Nanobody variants against a Gemmatimonadetes thioesterase family protein

An arginine on a β-strand is the landmark of this site on a thioesterase family protein from Gemmatimonadetes. Around it lie neighbouring strands bearing acidic, basic and aromatic side chains, a loop of mostly small residues, and a C-terminal tail rich in proline and glycine. The binder is a 121-residue nanobody. All structures and binding effects described here are computed rather than measured.

Target sequence: MAHEFTYTRRVEFADTDAAGVAHFASFFRFMEEAEHAFYRSLGSSAYRIEEDRVEGMPRVSVSCDYLSPVRYDDELAVHIVVREKTAKAIGYEVRFDRLGGAEPVTVARGAMKVVHVTRGHGVRDWTVTELPAALLERIEVAPEPDPGPRHGGAA

Starting nanobody: QVQLQESGGGLVQPGGSLRLSCAASGFTISPDLLSWVRQAPGEGREWVSVIAGVTGSTHYVDSVKGRFTIARDNVKNTLYLLMDSLKSDDTAVYYCAKHRGGYSSSRYHHWGQGTQVTVSS

Predicted complex (target, then binder):
């Protein structure tokens, strides 16, 4: 059962704004990249065209709090944790760490909720439906964090 | 159940080399972030190195760049720290640690017991 996933990527020039830092909106794209990589790791996909239907995983809500800037060529870790799961939806918490420099630094924290939808070919409207079997069977809500070592924890 | 077990520490002379190992069980190391963190006598903890996710990119604190190499063996599910040109300042207990996600204030939620490295001058 899977309840977390780590995705890494480099900040590219196209991700930055006129101030030379990652644009605030780019973080929503980074969340989506991590989410889709998670599904691939479970043998699924966020979007599929089947013989009789199209399937998708749209975001129904998303948020991000920004703590520190990141710049071109920084490497980010995007950590997602499953906080909610129903038959049709998944909710995530997200942490963004910059990996280079003197030490890893948390630079942003976010959340997203997605639902599974399908429609028939030629049908305009989507219906919220059960998650694909791979996700439904293999994703769990993360347990509460275990207590750390009884002595001398590091950062 | 996630477990991390460090080994390979010991007493070495300045300029010597060691290889630390961290055997992981209860999870697959390749998709996760794992770091080496050290604590010298009377000091706070210091992050040393991280190997990132599936890409395998590596990052180091400046004081060890060019001397230490983080590596992993996905078949053995084991993280390594190859330490060359050791200095007395490298004397510490070395831990491997798994990063956590979400809104927690703590970066790490699973630790090994640590392995002592002593560089005697």
């Amino acid at each position: 059962m899977a309840h977390e996933f780590t995705y890494t990527r480099r900040v590219e020039f196209a991700d930055t704004d006129a101030a030379g830092v990652a644009h605030f909106a780019s973080f929503f794209r980074f969340m989506e990249e991590a989410e889709h990589a998670f599904y691939r790791s479970l043998g699924s996909s966020a979007y599929r065209i089947e013989e009789d239907r199209v399937e998708g995983m749209p975001r129904v809500s998303v948020s991000c709090d920004y703590l520190s800037p990141v710049r071109y060529d920084d490497e980010l870790a995007v950590h997602i944790v499953v906080r909610e799961k129903t038959a049709k939806a998944i909710g995530y918490e997200v942490r963004f760490d910059r990996l280079g420099g003197a030490e890893p630094v948390t630079v942003a924290r976010g959340a997203m909720k997605v639902v599974h939808v399908t429609r028939g070919h030629g049908v305009r409207d989507w219906t919220v439906t059960e998650l694909p079997a791979a996700l439904l069977e293999r994703i769990e809500v993360a347990p509460e964090p275990d207590p750390g070592p009884r002595h001398g924890g590091a950062a | 159940q996630v477990q991390l077990q460090e080994s390979g520490g010991g007493l070495v002379q300045p300029g010597g080399s060691l290889r630390l190992s961290c055997a992981a069980s209860g999870f697959t190391i390749s998709p996760d972030l794992l770091s080496w963190v050290r604590q010298a006598p009377g000091e706070g903890r210091e992050w040393v190195s991280v190997i990132a996710g599936v890409t395998g990119s590596t990052h180091y604190v400046d004081s060890v760049k060019g001397r230490f190499t983080i590596a992993r063996d996905n078949v053995k599910n084991t993280l390594y720290l190859l330490m060359d040109s050791l200095k007395s300042d490298d004397t510490a207990v070395y831990y491997c640690a798994k990063h956590r996600g979400g809104y927690s204030s703590s970066r790490y939620h699973h630790w090994g017991q640590g392995t002592q490295v002593t560089v005697s001058s």

Numbering runs sequentially along each chain and follows no antibody scheme. At the start, CDR1 rests against target Phe5, Thr6 and His79, CDR2 hydrogen-bonds to target Thr8 and Glu75, and CDR3 makes backbone hydrogen bonds with the landmark Arg95 and its neighbours Glu93 and Arg109. Each trial modifies the best design so far, and substitutions always refer to the binder.

Trial 1 makes Y108V in CDR3, where the tyrosine rests on Ala154 in the target's tail. Our model suggests that this severely hinders recognition of the target. The variant cannot be placed reliably, so its contacts are unknown, but a short, β-branched valine may lack reach or distort the loop. Tyr108 stays.

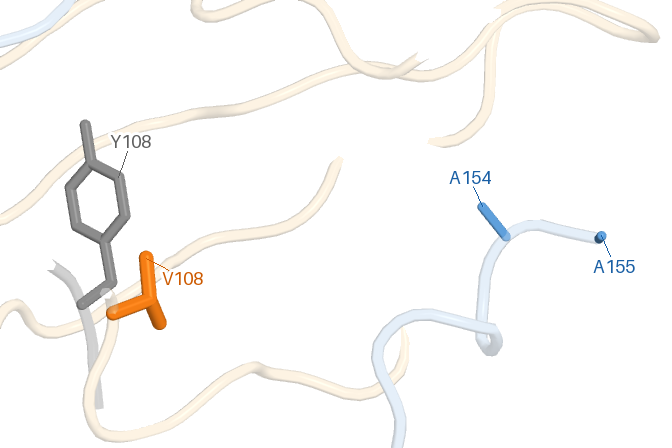
Y108V beside target Ala154 and Ala155, with the old side chain in gray, the new one in orange and target residues in blue. Only one of the repeated predictions is pictured each time, with dashes for its possible hydrogen bonds; a bond that most other predictions lack is treated as absent in the text.

Trial 2 makes R107Q in CDR3. The arginine forms a salt bridge with target Asp97 and hydrogen-bonds to Thr106 and the Pro104 backbone, while lying near the like charge of Arg95. Compared with the best design so far, the variant shows essentially no change in predicted affinity. Glutamine keeps only the bond to target Pro104, and binder Tyr103 and Ser106 lose backbone hydrogen bonds. Relief of charge repulsion may offset these losses. The substitution is not kept.

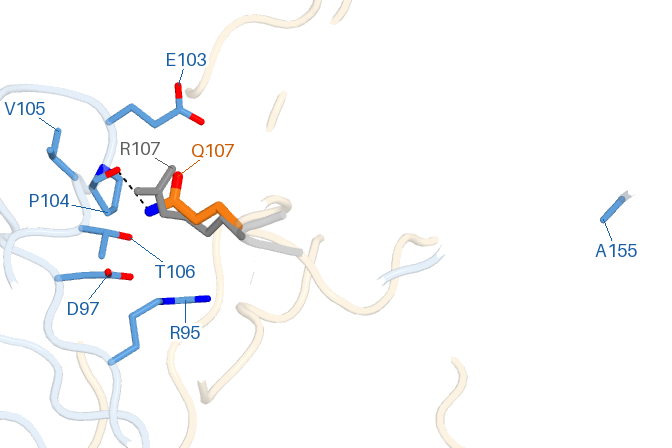
R107Q with target Arg95, Asp97, Pro104 and Thr106.

Trial 3 introduces V54D at a CDR2 position with no lasting target contact. The predicted outcome for binding is an improvement. Aspartate lies against target Tyr7 and Thr8 and hydrogen-bonds to the backbone and side chain of Thr8. A carboxylate can accept bonds that valine cannot, which probably explains the gain, although contacts also change in CDR1 and CDR3. V54D is carried forward.

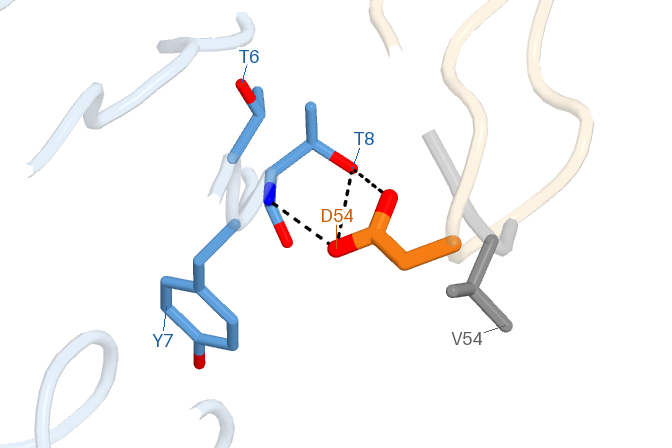
V54D with target Thr6, Tyr7 and Thr8.

Trial 4 makes Y108R, replacing a tyrosine that no longer touches the target consistently. Our model suggests that this enhances recognition. The binder shifts, bringing its Pro31, Leu33 and Thr55 against target Phe5, Pro104 and Thr8, respectively. The new arginine sits near target Arg95 and Arg109, where repulsion would be expected, so its own contacts do not explain the result. The benefit may come from the altered pose. Y108R is carried forward.

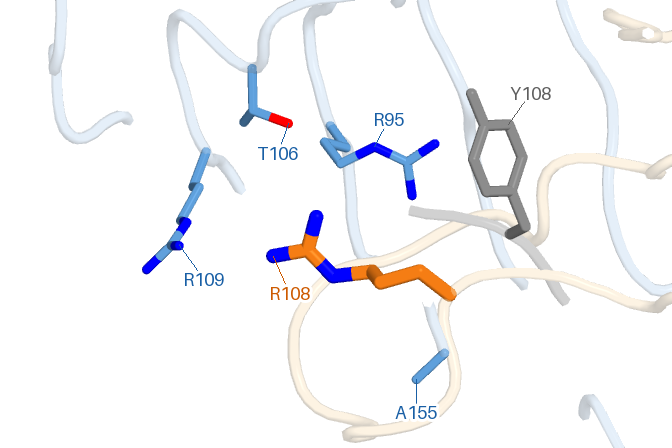
Y108R with target Arg95, Thr106 and Arg109, the old binder laid onto the new pose.

Trial 5 makes Y103F in CDR3. The tyrosine lies across target Glu93, Val94, Arg95 and Arg109, makes a backbone hydrogen bond with Glu93, and bonds to the backbone of Gly110. Against the best design so far, the variant shows a loss of predicted affinity. Phenylalanine still touches target Glu93 and Arg109 but makes no hydrogen bonds. Since only the hydroxyl is removed, that group probably holds the ring in place. Tyr103 stays.

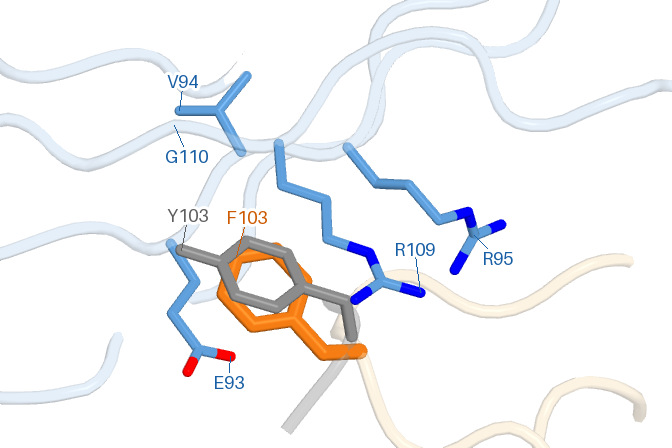
Y103F with target Glu93, Val94, Arg95, Arg109 and Gly110.

Trial 6 introduces Y103R/S104D, changing the same tyrosine and the adjacent serine, which hydrogen-bonds to target Arg83 and Glu93. The computed outcome for binding is a decline. Binder Arg103 gains a salt bridge with target Asp65 but lies near the positive Arg109 and lacks the bond to Gly110. Binder Asp104 makes no stable contact, perhaps because target Glu93 repels it. Either substitution could be responsible, and neither is kept.

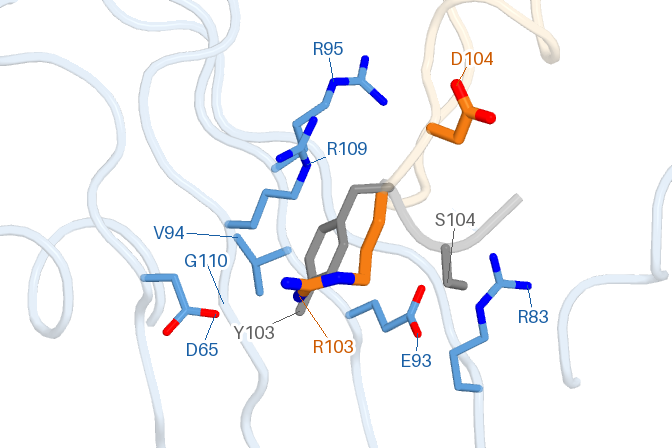
Y103R/S104D with target Asp65, Arg83, Glu93 and Arg109.

Trial 7 makes H59V in CDR2. The histidine hydrogen-bonds to target Glu75 and the Gly100 backbone while resting on Leu99 and Gly100. Our model suggests that the substitution greatly hinders recognition. No dependable binding arrangement emerges. Histidine appears to bridge a strand and a loop of the target, which the shorter, nonpolar valine is unlikely to do. His59 stays.

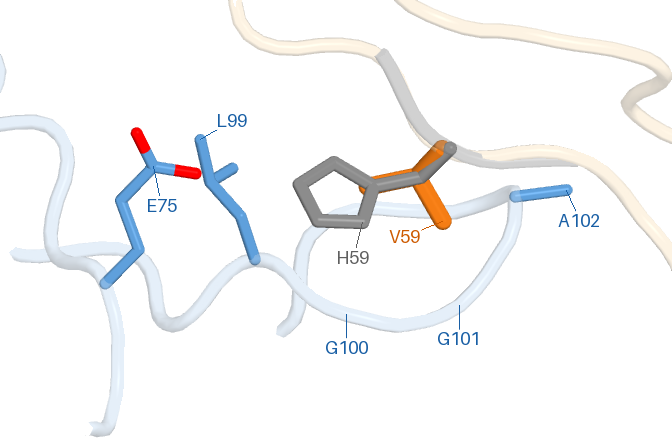
H59V with target Glu75, Leu99 and Gly100, the variant laid onto the earlier design's pose.

Trial 8 makes G101Q/R108V in CDR3. The glycine has a backbone hydrogen bond with target Glu4, and the arginine lies near target Arg95 and Arg109. Relative to the best design so far, the variant shows a large loss of predicted affinity. Its position on the target is uncertain. Valine at 108 also fares badly in trial 1 and could account for this result, so the effect of glutamine remains unknown. The pair is dropped.

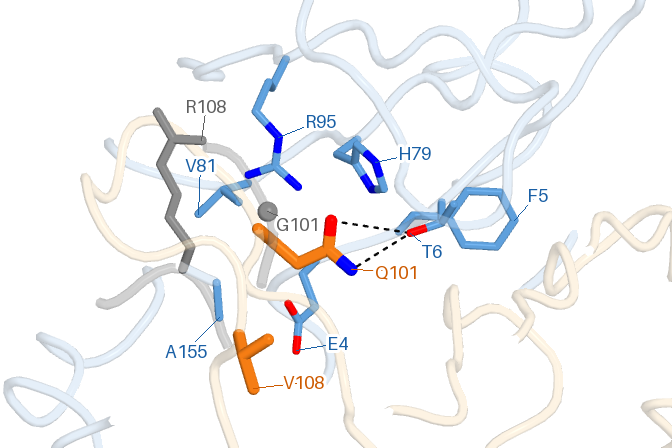
G101Q/R108V with target Glu4, His79, Val81 and Arg95.

Trial 9 introduces D32F in CDR1, where the aspartate only grazes target Thr6. Binding is predicted to improve. The phenylalanine settles against target Glu4 and Phe5, and binder Leu33 regains contact with target Ala77. The ring probably helps by covering more of this strand, and removing a negative charge near Glu4 may contribute. D32F is carried forward.

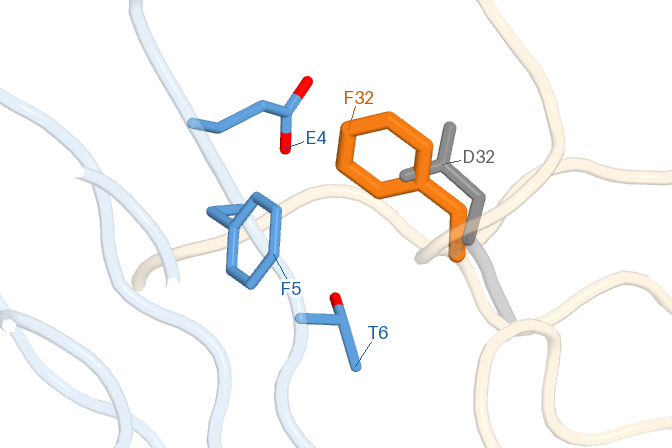
D32F with target Glu4, Phe5 and Thr6.

Trial 10 makes V50T in CDR2, where the valine lightly brushes target Gly101, Ala102 and Pro104. Our model suggests that this hinders recognition. Threonine adds a hydrogen bond to the backbone of target Ala102, but binder Arg107 loses contact with Pro145 and Pro147 in the target's tail. The new bond may not repay those losses or the cost of stripping water from a hydroxyl. Val50 stays.

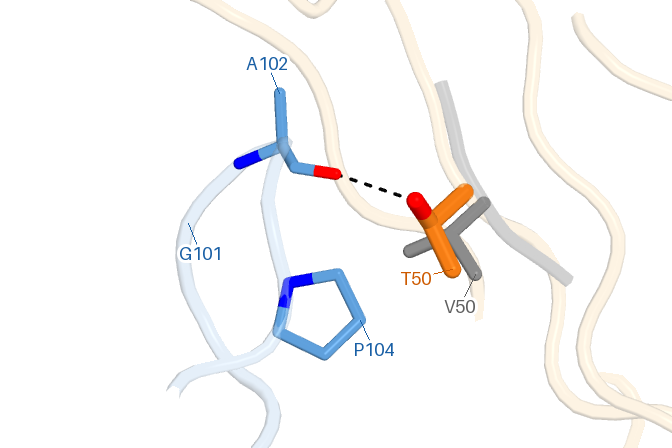
V50T with target Gly101, Ala102 and Pro104.

Trial 11 makes S105R in CDR3, at a serine in marginal contact with target Pro145. Compared with the best design so far, predicted affinity is about the same. The arginine finds no regular partner, while binder Arg100 and Tyr103 lose their packing against target Pro145 and Gly110, respectively. The new side chain probably points into solvent. The substitution is not kept.

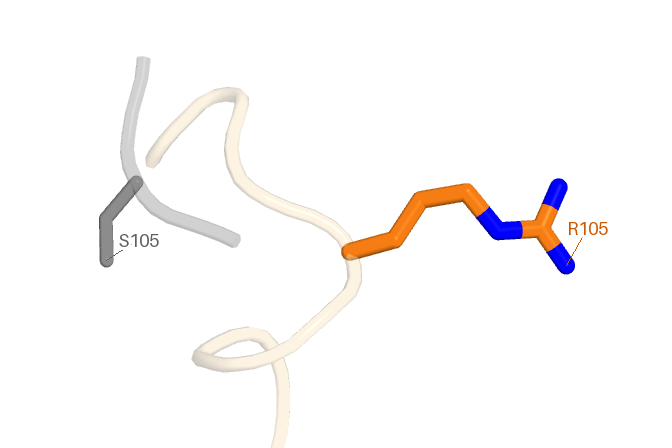
S105R, the old binder laid onto the new pose, with no target residue close enough to be drawn.

Trial 12 introduces P31N/R107E. The CDR1 proline rests on target Phe5, and the CDR3 arginine now lies against target Pro145 and Pro147. The modelled outcome for binding is an improvement. Asn31 keeps the Phe5 contact and adds a backbone-to-backbone hydrogen bond with target Thr6. Glu107 keeps the Pro147 contact, and binder Ser105 settles onto Pro145. Replacing proline may free the backbone to pair with the strand, and glutamate may suit a loop near the target's arginines, but neither substitution is tested alone. Both are carried forward.

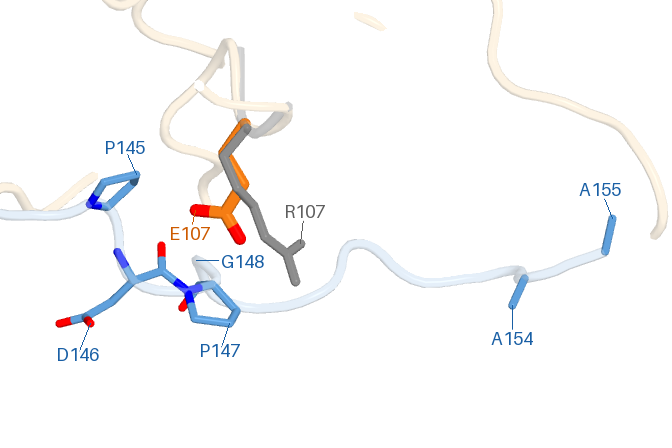
R107E with target Pro145, Asp146 and Pro147.

Trial 13 makes R100H in CDR3. The arginine has a backbone hydrogen bond with target Arg95 and leans on Pro145. Our model suggests that the substitution has little or no effect on recognition. Histidine keeps the backbone bond and loses the proline contact, with mixed gains and losses elsewhere. This position seems to work mainly through its backbone. Arg100 stays.

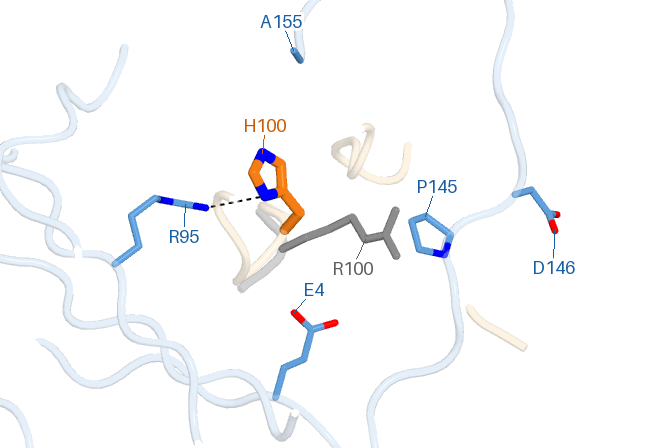
R100H with target Glu4, Arg95 and Pro145.

Trial 14 makes F32K/G101W. The CDR1 phenylalanine covers target Glu4 and Phe5, and the CDR3 glycine has its backbone bond with Glu4. Against the best design so far, the variant shows a large drop in predicted affinity. Lysine touches Glu4 without forming a salt bridge and loses Phe5. Tryptophan presses against target His79, Val81 and Arg95, but the bond with Glu4 disappears, the binder moves, and its Asp54 loses a hydrogen bond to target Thr8. The bulky indole may pry the binder out of position, though losing the ring at 32 could matter as much. Neither is kept.

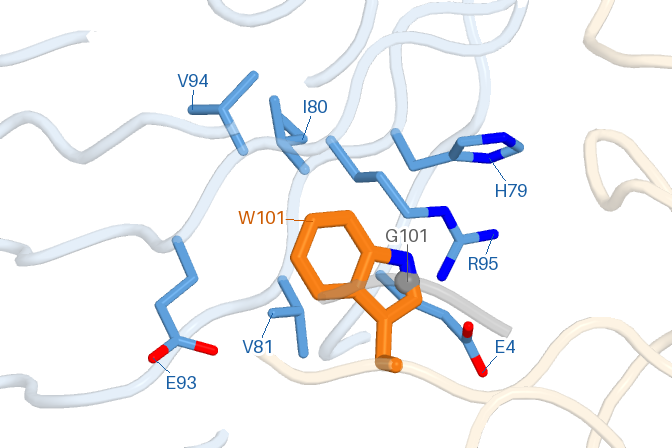
G101W with target Glu4, His79, Val81 and Arg95.

Trial 15 introduces A52T in CDR2, where the alanine touches target Thr8. The predicted outcome for binding is no appreciable change. Threonine makes the same contact and adds no hydrogen bond, suggesting that there is room for a slightly larger residue but little to gain from it. Ala52 stays.

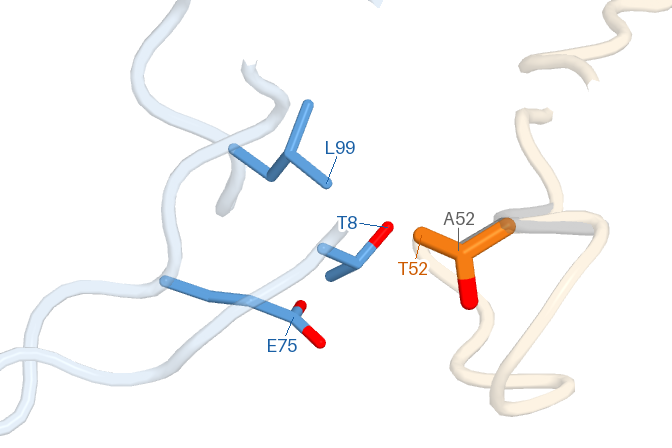
A52T with target Thr8, Glu75 and Leu99.

Trial 16 makes L33D in CDR1, where the leucine nestles among target His79, Leu99 and Pro104. Our model suggests that this strongly hinders recognition. The variant has no trustworthy placement on the target. A charged carboxylate is probably costly to bury against this largely nonpolar patch. Leu33 stays.

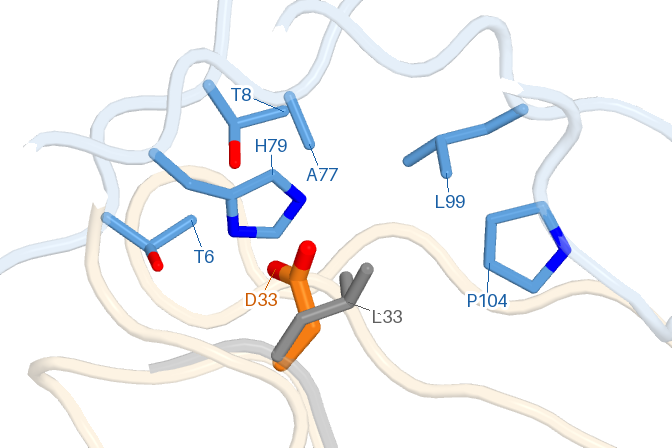
L33D with target His79, Leu99 and Pro104, the variant laid onto the earlier design's pose.

The best design overall is that of trial 12, which carries P31N/D32F/V54D/R107E/Y108R. It ranks far above the start in predicted binding, and its interface is modelled with confidence.

Final nanobody: QVQLQESGGGLVQPGGSLRLSCAASGFTISNFLLSWVRQAPGEGREWVSVIAGDTGSTHYVDSVKGRFTIARDNVKNTLYLLMDSLKSDDTAVYYCAKHRGGYSSSERHHWGQGTQVTVSS

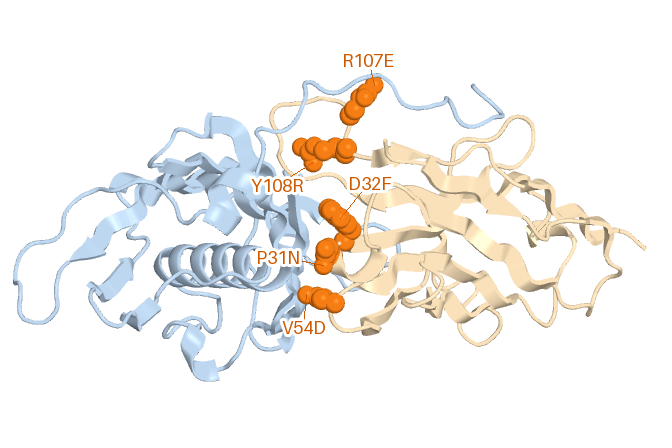
The whole final complex, with the target in pale blue, the binder in pale orange and the side chains that differ from the start as orange spheres.

The predictions favor a binder that engages the target's N-terminal strand closely, with an aromatic ring at binder position 32 against Glu4 and Phe5 and an aspartate at 54 bonding to Thr8. A backbone at 31 that pairs with target Thr6 may help too, though Asn31 is supported only together with Glu107. Beside the strand, they favor a hydrophobic leucine at 33, a nonpolar valine at 50, and a histidine at 59 linking target Glu75 to Gly100.

In CDR3, the predictions favor tyrosine with its hydroxyl at 103 and arginine over tyrosine at 108, despite the positive charge nearby. Binder Gly101 and Ser104 are sensible to retain, although each is changed only as part of a pair. The same caution suits the untested salt bridge from binder Lys98 to target Glu4. Positions 52, 100, 105 and 107 tolerate the substitutions tried. The changes to avoid most are aspartate at 33, valine at 59 or 108, and lysine at 32 combined with tryptophan at 101. An added hydrogen bond or salt bridge is not enough to raise predicted affinity here, and is best weighed against the contacts lost with it.